Mutations in a minibinder against SixA

The target is the bacterial phosphohistidine phosphatase SixA.

Target sequence: MELYLMQHGKALPESEDPVRPLSPEGREEIRLSAKALAKMGLSFDLILCSTKTRAKETAEIVAEETGYPVEKIKEYAEFKPLGPPEEAIKILKEHGDARRVFIAGHLPSLAEIASYLLGGEKKVKVHFEFGGLCRIDTDLTPGEGEIIYLLLPEQLALIAEELVEE

Starting binder sequence: MPNYTAEQLGERALFGVLEDRAPIERLAREIEASGSKDPDALEDLAILRAAARSVEERAAERRRRQ

This is the structural model for those sequences.
Amino acid sequence: MELYLMQHGKALPESEDPVRPLSPEGREEIRLSAKALAKMGLSFDLILCSTKTRAKETAEIVAEETGYPVEKIKEYAEFKPLGPPEEAIKILKEHGDARRVFIAGHLPSLAEIASYLLGGEKKVKVHFEFGGLCRIDTDLTPGEGEIIYLLLPEQLALIAEELVEE
Amino acid sequence: MPNYTAEQLGERALFGVLEDRAPIERLAREIEASGSKDPDALEDLAILRAAARSVEERAAERRRRQ
């Protein structure tokens, strides 16, 4: 399984909207990240997200830019900020025939998932930023995963950048 | 000091990059003072409490190893 982990984009403060959708800045940030994924030639067999609005909206933008049907996105509470990595892996095992799997999620849980796959019980520090991308190749055995890349949102924005024709 | 979100503080605490509880406690007091009962505010408090526990556990482990 090729596992692609992304922290959701910046969200509105609770005081502006209690369900905390993506901010205009966060939507543009994720649009650039998703455009970079498309330029890298990525397509997904499965797009997953947490049940939080900001993660769902992140997954929707990625789905649109990579040609994935938005109605096929699956939401799981196990990808919420405090979801245990063992429960996230159980969800992924239910989809064990999927080759390329994208997850829009949160911290610290995404960092725990990455650490658990890479190092098992030993902590492996993996830094996420809003709209950044971590790729781990794994058979879902803890400690046996291989990190292929970790791209920050500014690096994805450079990949997404288009040259002005003139 | 940058104004970290609850999620960013949670990651930094998980990996021991954050060893000081002050920024965790500051953000938690701000959320509590707001009086918000929204699910995302309550979850941010839960993230911050978990982060504080991780900082304390790591500090206690360092004391046992000294």

All structures and binding effects described here are computed predictions, not measurements.

The first mutant carries p.Glu11Ser in helix 1 of the binder. In the starting parent, Glu11 rests against target Leu107 and hydrogen-bonds to His127 and the backbone of Phe128. The predicted effect is strongly positive, and this mutant becomes the parent. Ser11 gives up those bonds and sits against target Leu107 and Pro108. Nearby, binder Leu14 gains a backbone hydrogen bond to target Lys123, and binder Phe15 now reaches target Glu112 and Lys123. A small side chain probably lets the helix settle more snugly.

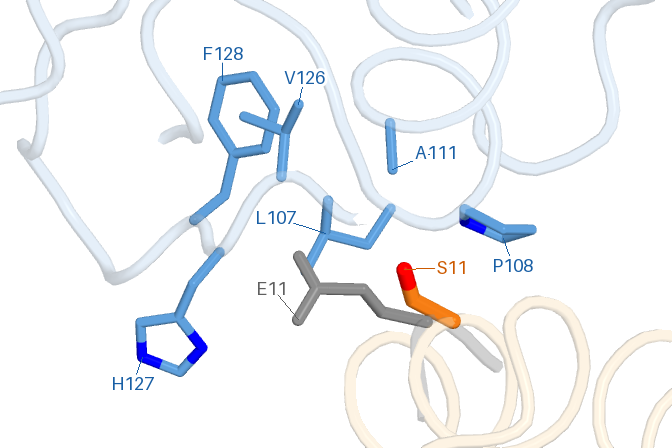
The p.Glu11Ser site, with the old side chain gray, the new one orange, and target residues including Leu107, Pro108, His127 and Phe128 blue. In every panel, a dashed line is a polar contact in that particular model; some don't hold up in repeat predictions, and the text doesn't count them.

In helix 3, p.Ile47Trp replaces an isoleucine that lies against target Pro81 and Leu82. The mutant is far inferior by the score and is dropped. The model cannot place it reliably on the target, so its contacts are unknown. This nonpolar patch may lack room for tryptophan's broad ring system.

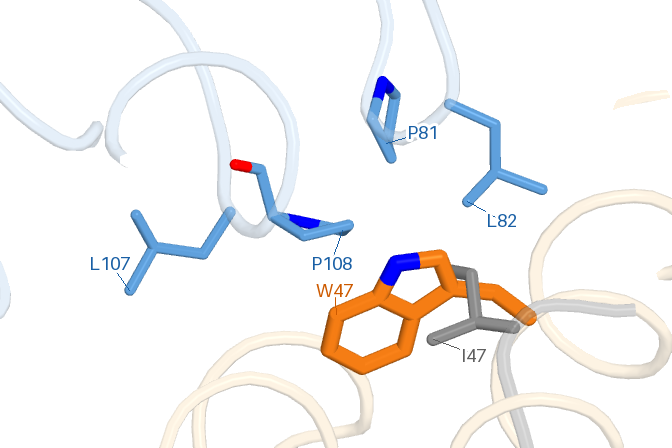
The p.Ile47Trp site with target Pro81, Leu82, Leu107 and Pro108.

The mutant p.Leu14Ile/p.Asp38Ser alters helix 1 and a loop. Binder Leu14 touches target Glu112 and has its backbone hydrogen bond to Lys123, while binder Asp38 lies against target Glu14, another negative charge. By the model, the mutant is more likely to bind, and both mutations are carried forward. Ile14 keeps the backbone bond and trades target Glu112 for Pro108, and Ser38 hydrogen-bonds to target Glu14. Relief of charge repulsion and a better nonpolar match are both plausible, but their contributions cannot be separated.

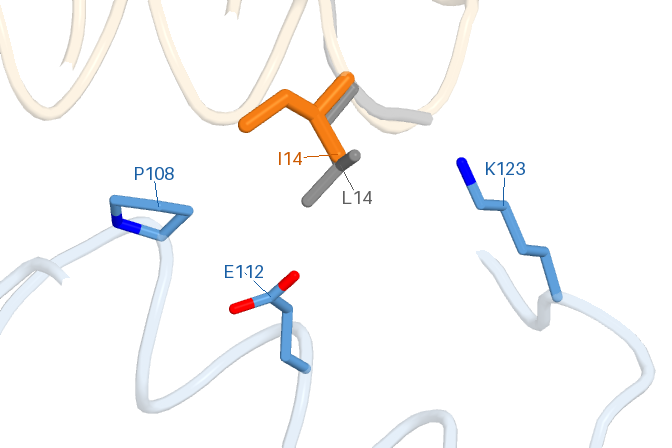
The p.Leu14Ile site with target Pro108, Glu112 and Lys123.

Next, p.Asp44Tyr changes a helix 3 aspartate that only grazes target Arg20 in this parent, although the two form a salt bridge in the starting design. The predicted effect is strongly negative, so the parent stays. No trustworthy complex emerges. Losing a negative charge near arginine, adding a bulky ring, or both could be responsible. A faint contact in one structure does not mean that a position is free to change.

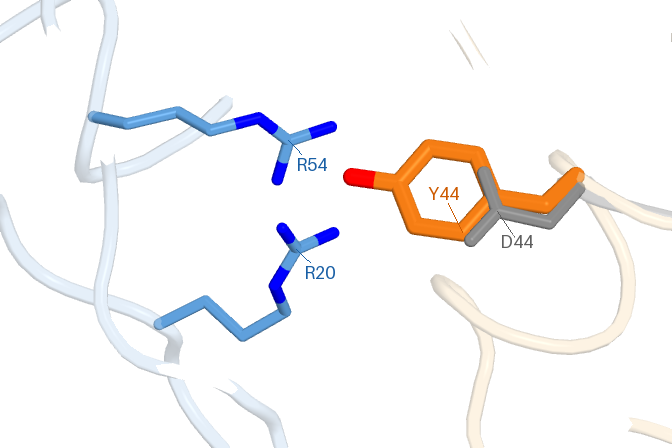
The p.Asp44Tyr mutant laid onto the parent's pose, with target Arg20 and Arg54.

In p.Ser11Phe/p.Ser36His, two binder serines give way to rings. Ser11 in helix 1 touches target Leu107 and Pro108, and Ser36 in the loop hydrogen-bonds to target Glu14. This mutant is inferior by the score and is not kept. Phe11 meets target Leu107, Ala111 and Val126, while His36 touches target Glu14 and Ser15 without the hydrogen bond. Renewed bulk at position 11 or the lost bond at position 36 might explain the decline.

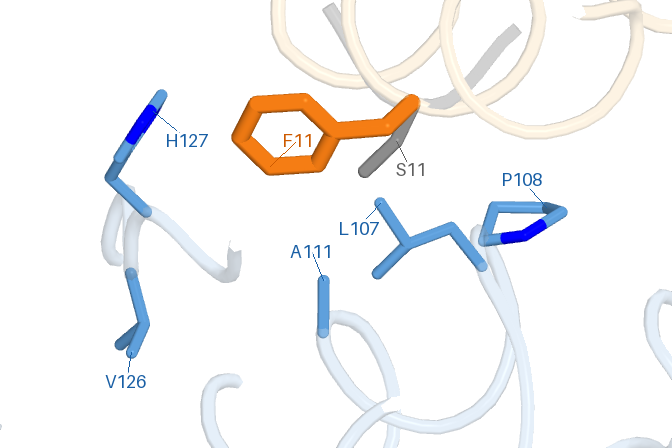
The p.Ser11Phe site with target Leu107, Pro108, Ala111, Val126 and His127.

The mutation p.Ala41Arg lengthens a helix 3 residue that just brushes target Glu14. The model rates the mutant less likely to bind, and alanine stays. Arg41 does lie against target Glu14 and forms a salt bridge with it, so the contacts do not explain the result. Perhaps confining a long, flexible side chain costs more than the charge pair returns.

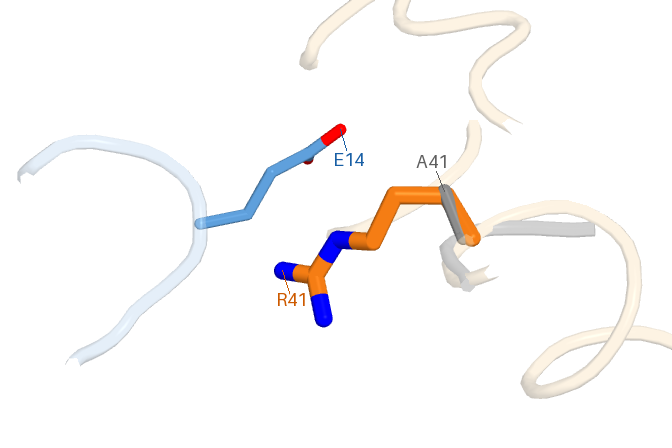
The p.Ala41Arg site with target Glu14.

One position earlier in helix 3, p.Asp40Leu replaces an aspartate that leans on target Arg20 and forms salt bridges with Lys52 and Arg54. By the score, the mutant is greatly inferior, and the parent is retained. Its position on the target is uncertain. Leucine resembles aspartate in shape but has no charge, which suggests that this basic patch needs an acidic partner.

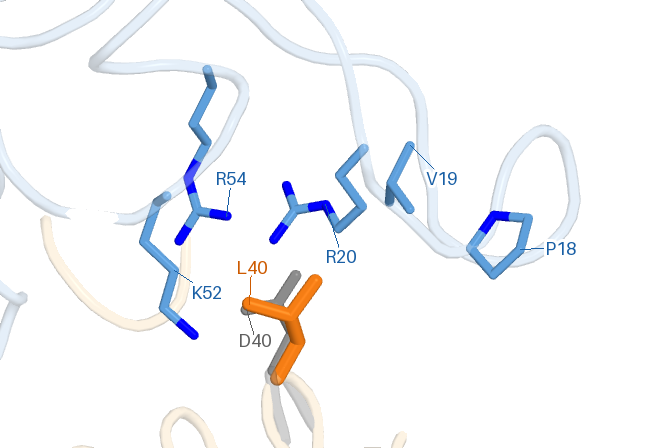
The p.Asp40Leu mutant laid onto the parent's pose, with target residues including Arg20, Lys52 and Arg54.

Back in helix 1, p.Phe15His alters a ring that spreads across target Ala111, Glu112, Ser115, Lys123, Val124 and Lys125. The predicted effect is large and negative, so phenylalanine remains. His15 still touches Ala111 and Glu112 in the target's helix but loses Ser115 and the loop from Lys123 to Lys125. The smaller, more polar ring seems unable to span the helix and the loop together.

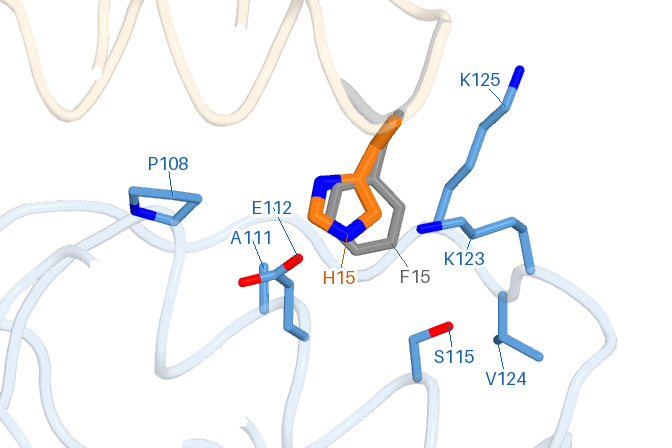
The p.Phe15His site with target residues including Ala111, Glu112, Ser115, Lys123, Val124 and Lys125.

With p.Glu43Phe, the change falls on a helix 3 glutamate that forms a salt bridge with target Lys52 and rests on Pro81. The mutant is much less likely to bind, by the model, and is set aside. No dependable bound arrangement is predicted. Phenylalanine could in principle lie against proline, but it cannot replace the charge pairing with lysine, which is probably the important loss.

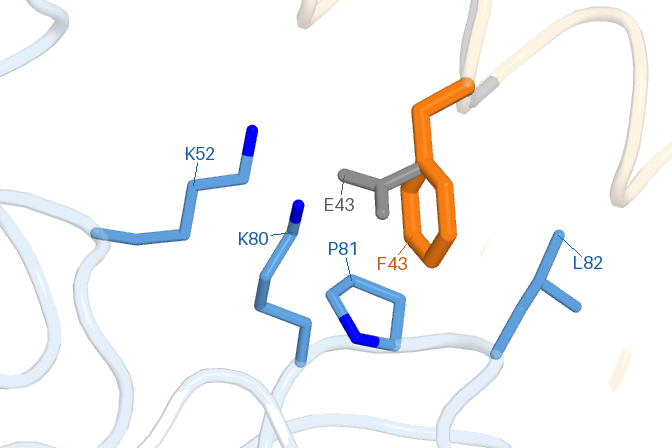
The p.Glu43Phe mutant laid onto the parent's pose, with target Lys52, Lys80, Pro81 and Leu82.

Both mutations in p.Glu7Thr/p.Arg12His lie in helix 1. Binder Glu7 hydrogen-bonds to target His8, His106 and the backbone of Leu107, forms a salt bridge with Arg54, and nestles against Pro81, His106 and Leu107. Binder Arg12 has only marginal contact with target His127. The pair is far inferior by the score, and neither mutation is kept. The model gives no reliable complex. Threonine is likely too short, and lacks the charge, to sustain the Glu7 network, though His12 may contribute too.

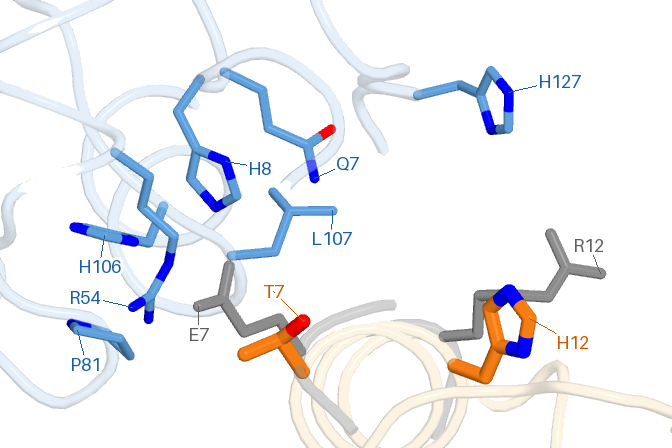
The p.Glu7Thr/p.Arg12His sites with target residues including His8, Arg54, His106, Leu107 and His127.

The single mutation p.Glu7Arg reverses the charge of that same glutamate, the partner of target His8, Arg54, His106 and Leu107. Its predicted effect is strongly negative, and the parent is unchanged. The binder can no longer be placed with any certainty. Arginine would presumably be repelled by target Arg54, and its side chain donates hydrogen bonds where glutamate accepts them.

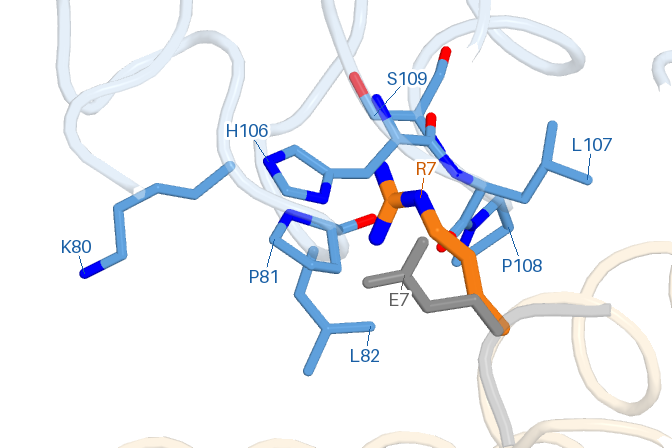
The p.Glu7Arg mutant laid onto the parent's pose, with target residues including Pro81, His106, Leu107 and Pro108.

In the binder's loop, p.Ser38Thr adds a methyl group to the serine that hydrogen-bonds to target Glu14. The predicted effect is about neutral, and the parent keeps serine. Thr38 preserves the hydrogen bond and also rests against target Glu14. Either small hydroxyl side chain appears to serve, with no evident reward for the extra contact.

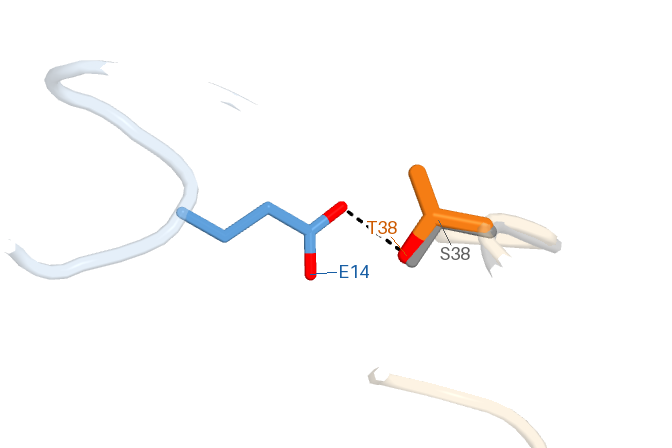
The p.Ser38Thr site with target Glu14.

The mutant p.Glu7Gln/p.Phe15Lys changes the helix 1 glutamate held among target His8, Arg54 and His106, along with the ring lying between the target's Ala111 helix and Lys123 loop. By the model, it is far less likely to bind, and it is discarded. There is no credible complex to inspect. Glutamine retains glutamate's length without its charge, and lysine replaces a flat nonpolar surface with a flexible charged chain. Either change could account for the loss.

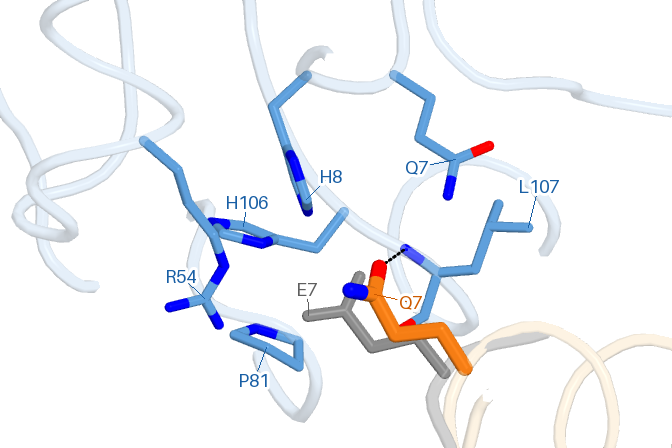
The p.Glu7Gln site with target Gln7, His8, Arg54, Pro81, His106 and Leu107.

Returning to helix 3, p.Ala41Lys replaces the alanine at the fringe of target Glu14. This mutant is far inferior to the parent by the score, so alanine again stays. Lys41 touches target Glu14 but lacks the salt bridge that arginine makes. Long, positive side chains seem costly here, and arginine's bridge may offset part of that cost.

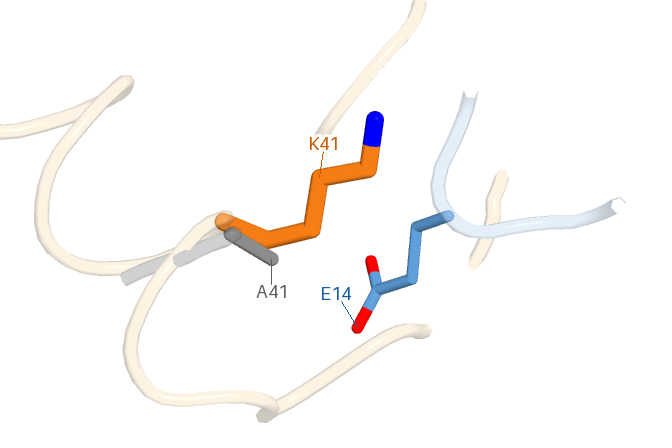
The p.Ala41Lys site with target Glu14.

Near the binder's N terminus, p.Thr5Trp enlarges a loop residue that only skims target Phe130. The predicted effect is positive, and the mutant becomes the parent. Trp5 lies against target Lys10 and Phe130. Binder Glu7 and Gln8 each gain a hydrogen bond to target Gln7, and binder Glu7 now presses against target His8 while losing contact with Pro81. The broad ring probably suits both the aromatic phenylalanine and the hydrocarbon stretch of lysine, and the neighbouring adjustments may help.

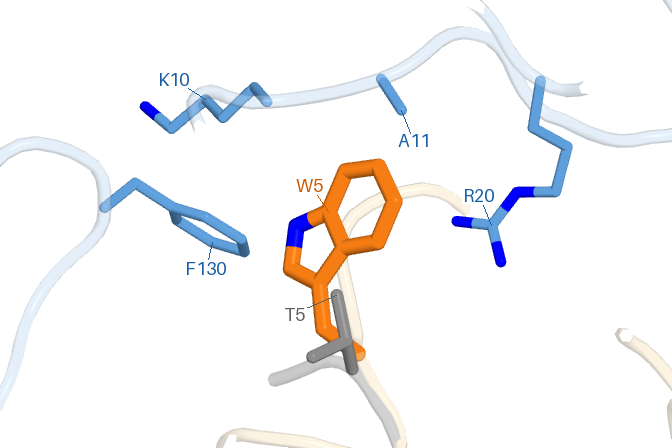
The p.Thr5Trp site with target Lys10, Ala11, Arg20 and Phe130.

The mutant p.Leu27Arg/p.Ala50Leu changes residues in binder helices 2 and 3, neither of which consistently touches the target. It is much less likely to bind, by the model, and the parent stands. No reliable placement is found, and interface contacts do not explain why. A new charge or added bulk might disturb how the binder's own helices fit together.

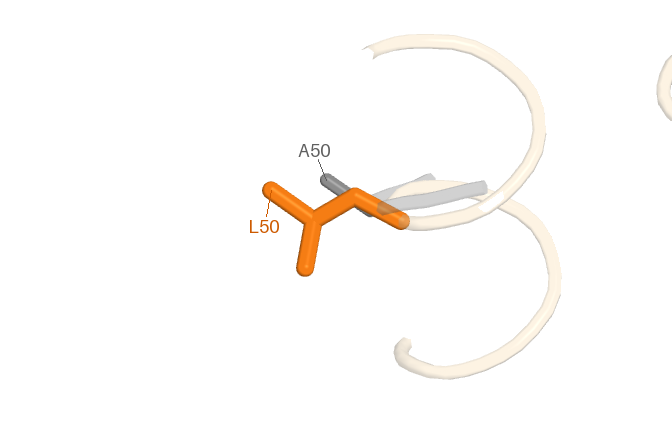
The p.Ala50Leu site in the mutant laid onto the parent's pose, with no target residue near enough to draw.

The best design of the series is p.Thr5Trp/p.Glu11Ser/p.Leu14Ile/p.Asp38Ser. It is far superior to the starting design by the score, and its interface is predicted with confidence.

Final binder sequence: MPNYWAEQLGSRAIFGVLEDRAPIERLAREIEASGSKSPDALEDLAILRAAARSVEERAAERRRRQ

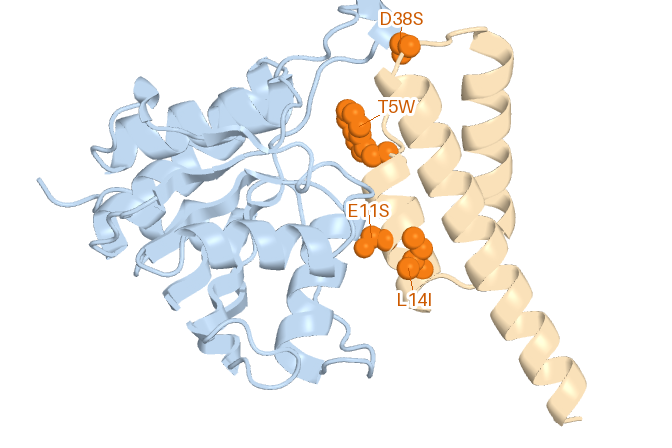
The whole final complex, with the target pale blue, the binder pale orange, and side chains that differ from the start as orange spheres.

Against SixA, the predictions favor acidic side chains facing the target's basic and histidine residues. Binder Glu7 engages target His8, Arg54 and His106, while binder Asp40, Glu43 and Asp44 pair with the patch formed by target Arg20, Lys52 and Arg54. Every mutant that removes one of these acids fares far worse in the model.

Around those charges, the predictions favor side chains sized to their sites: tryptophan at binder position 5 against target Lys10 and Phe130, phenylalanine at 15 across the target's Ala111 helix and Lys123 loop, and isoleucine at 47 against target Pro81 and Leu82. A small serine suits position 11. Small hydroxyl side chains at 36 and 38 and isoleucine at 14 also fit, though the support for them comes mainly from paired mutations.

The predictions argue against glutamate at binder position 11, histidine at 15, long positive side chains at 41 and tryptophan at 47. They also suggest caution with an acid beside target Glu14, and with added charge or bulk at binder positions 27 and 50, away from the interface.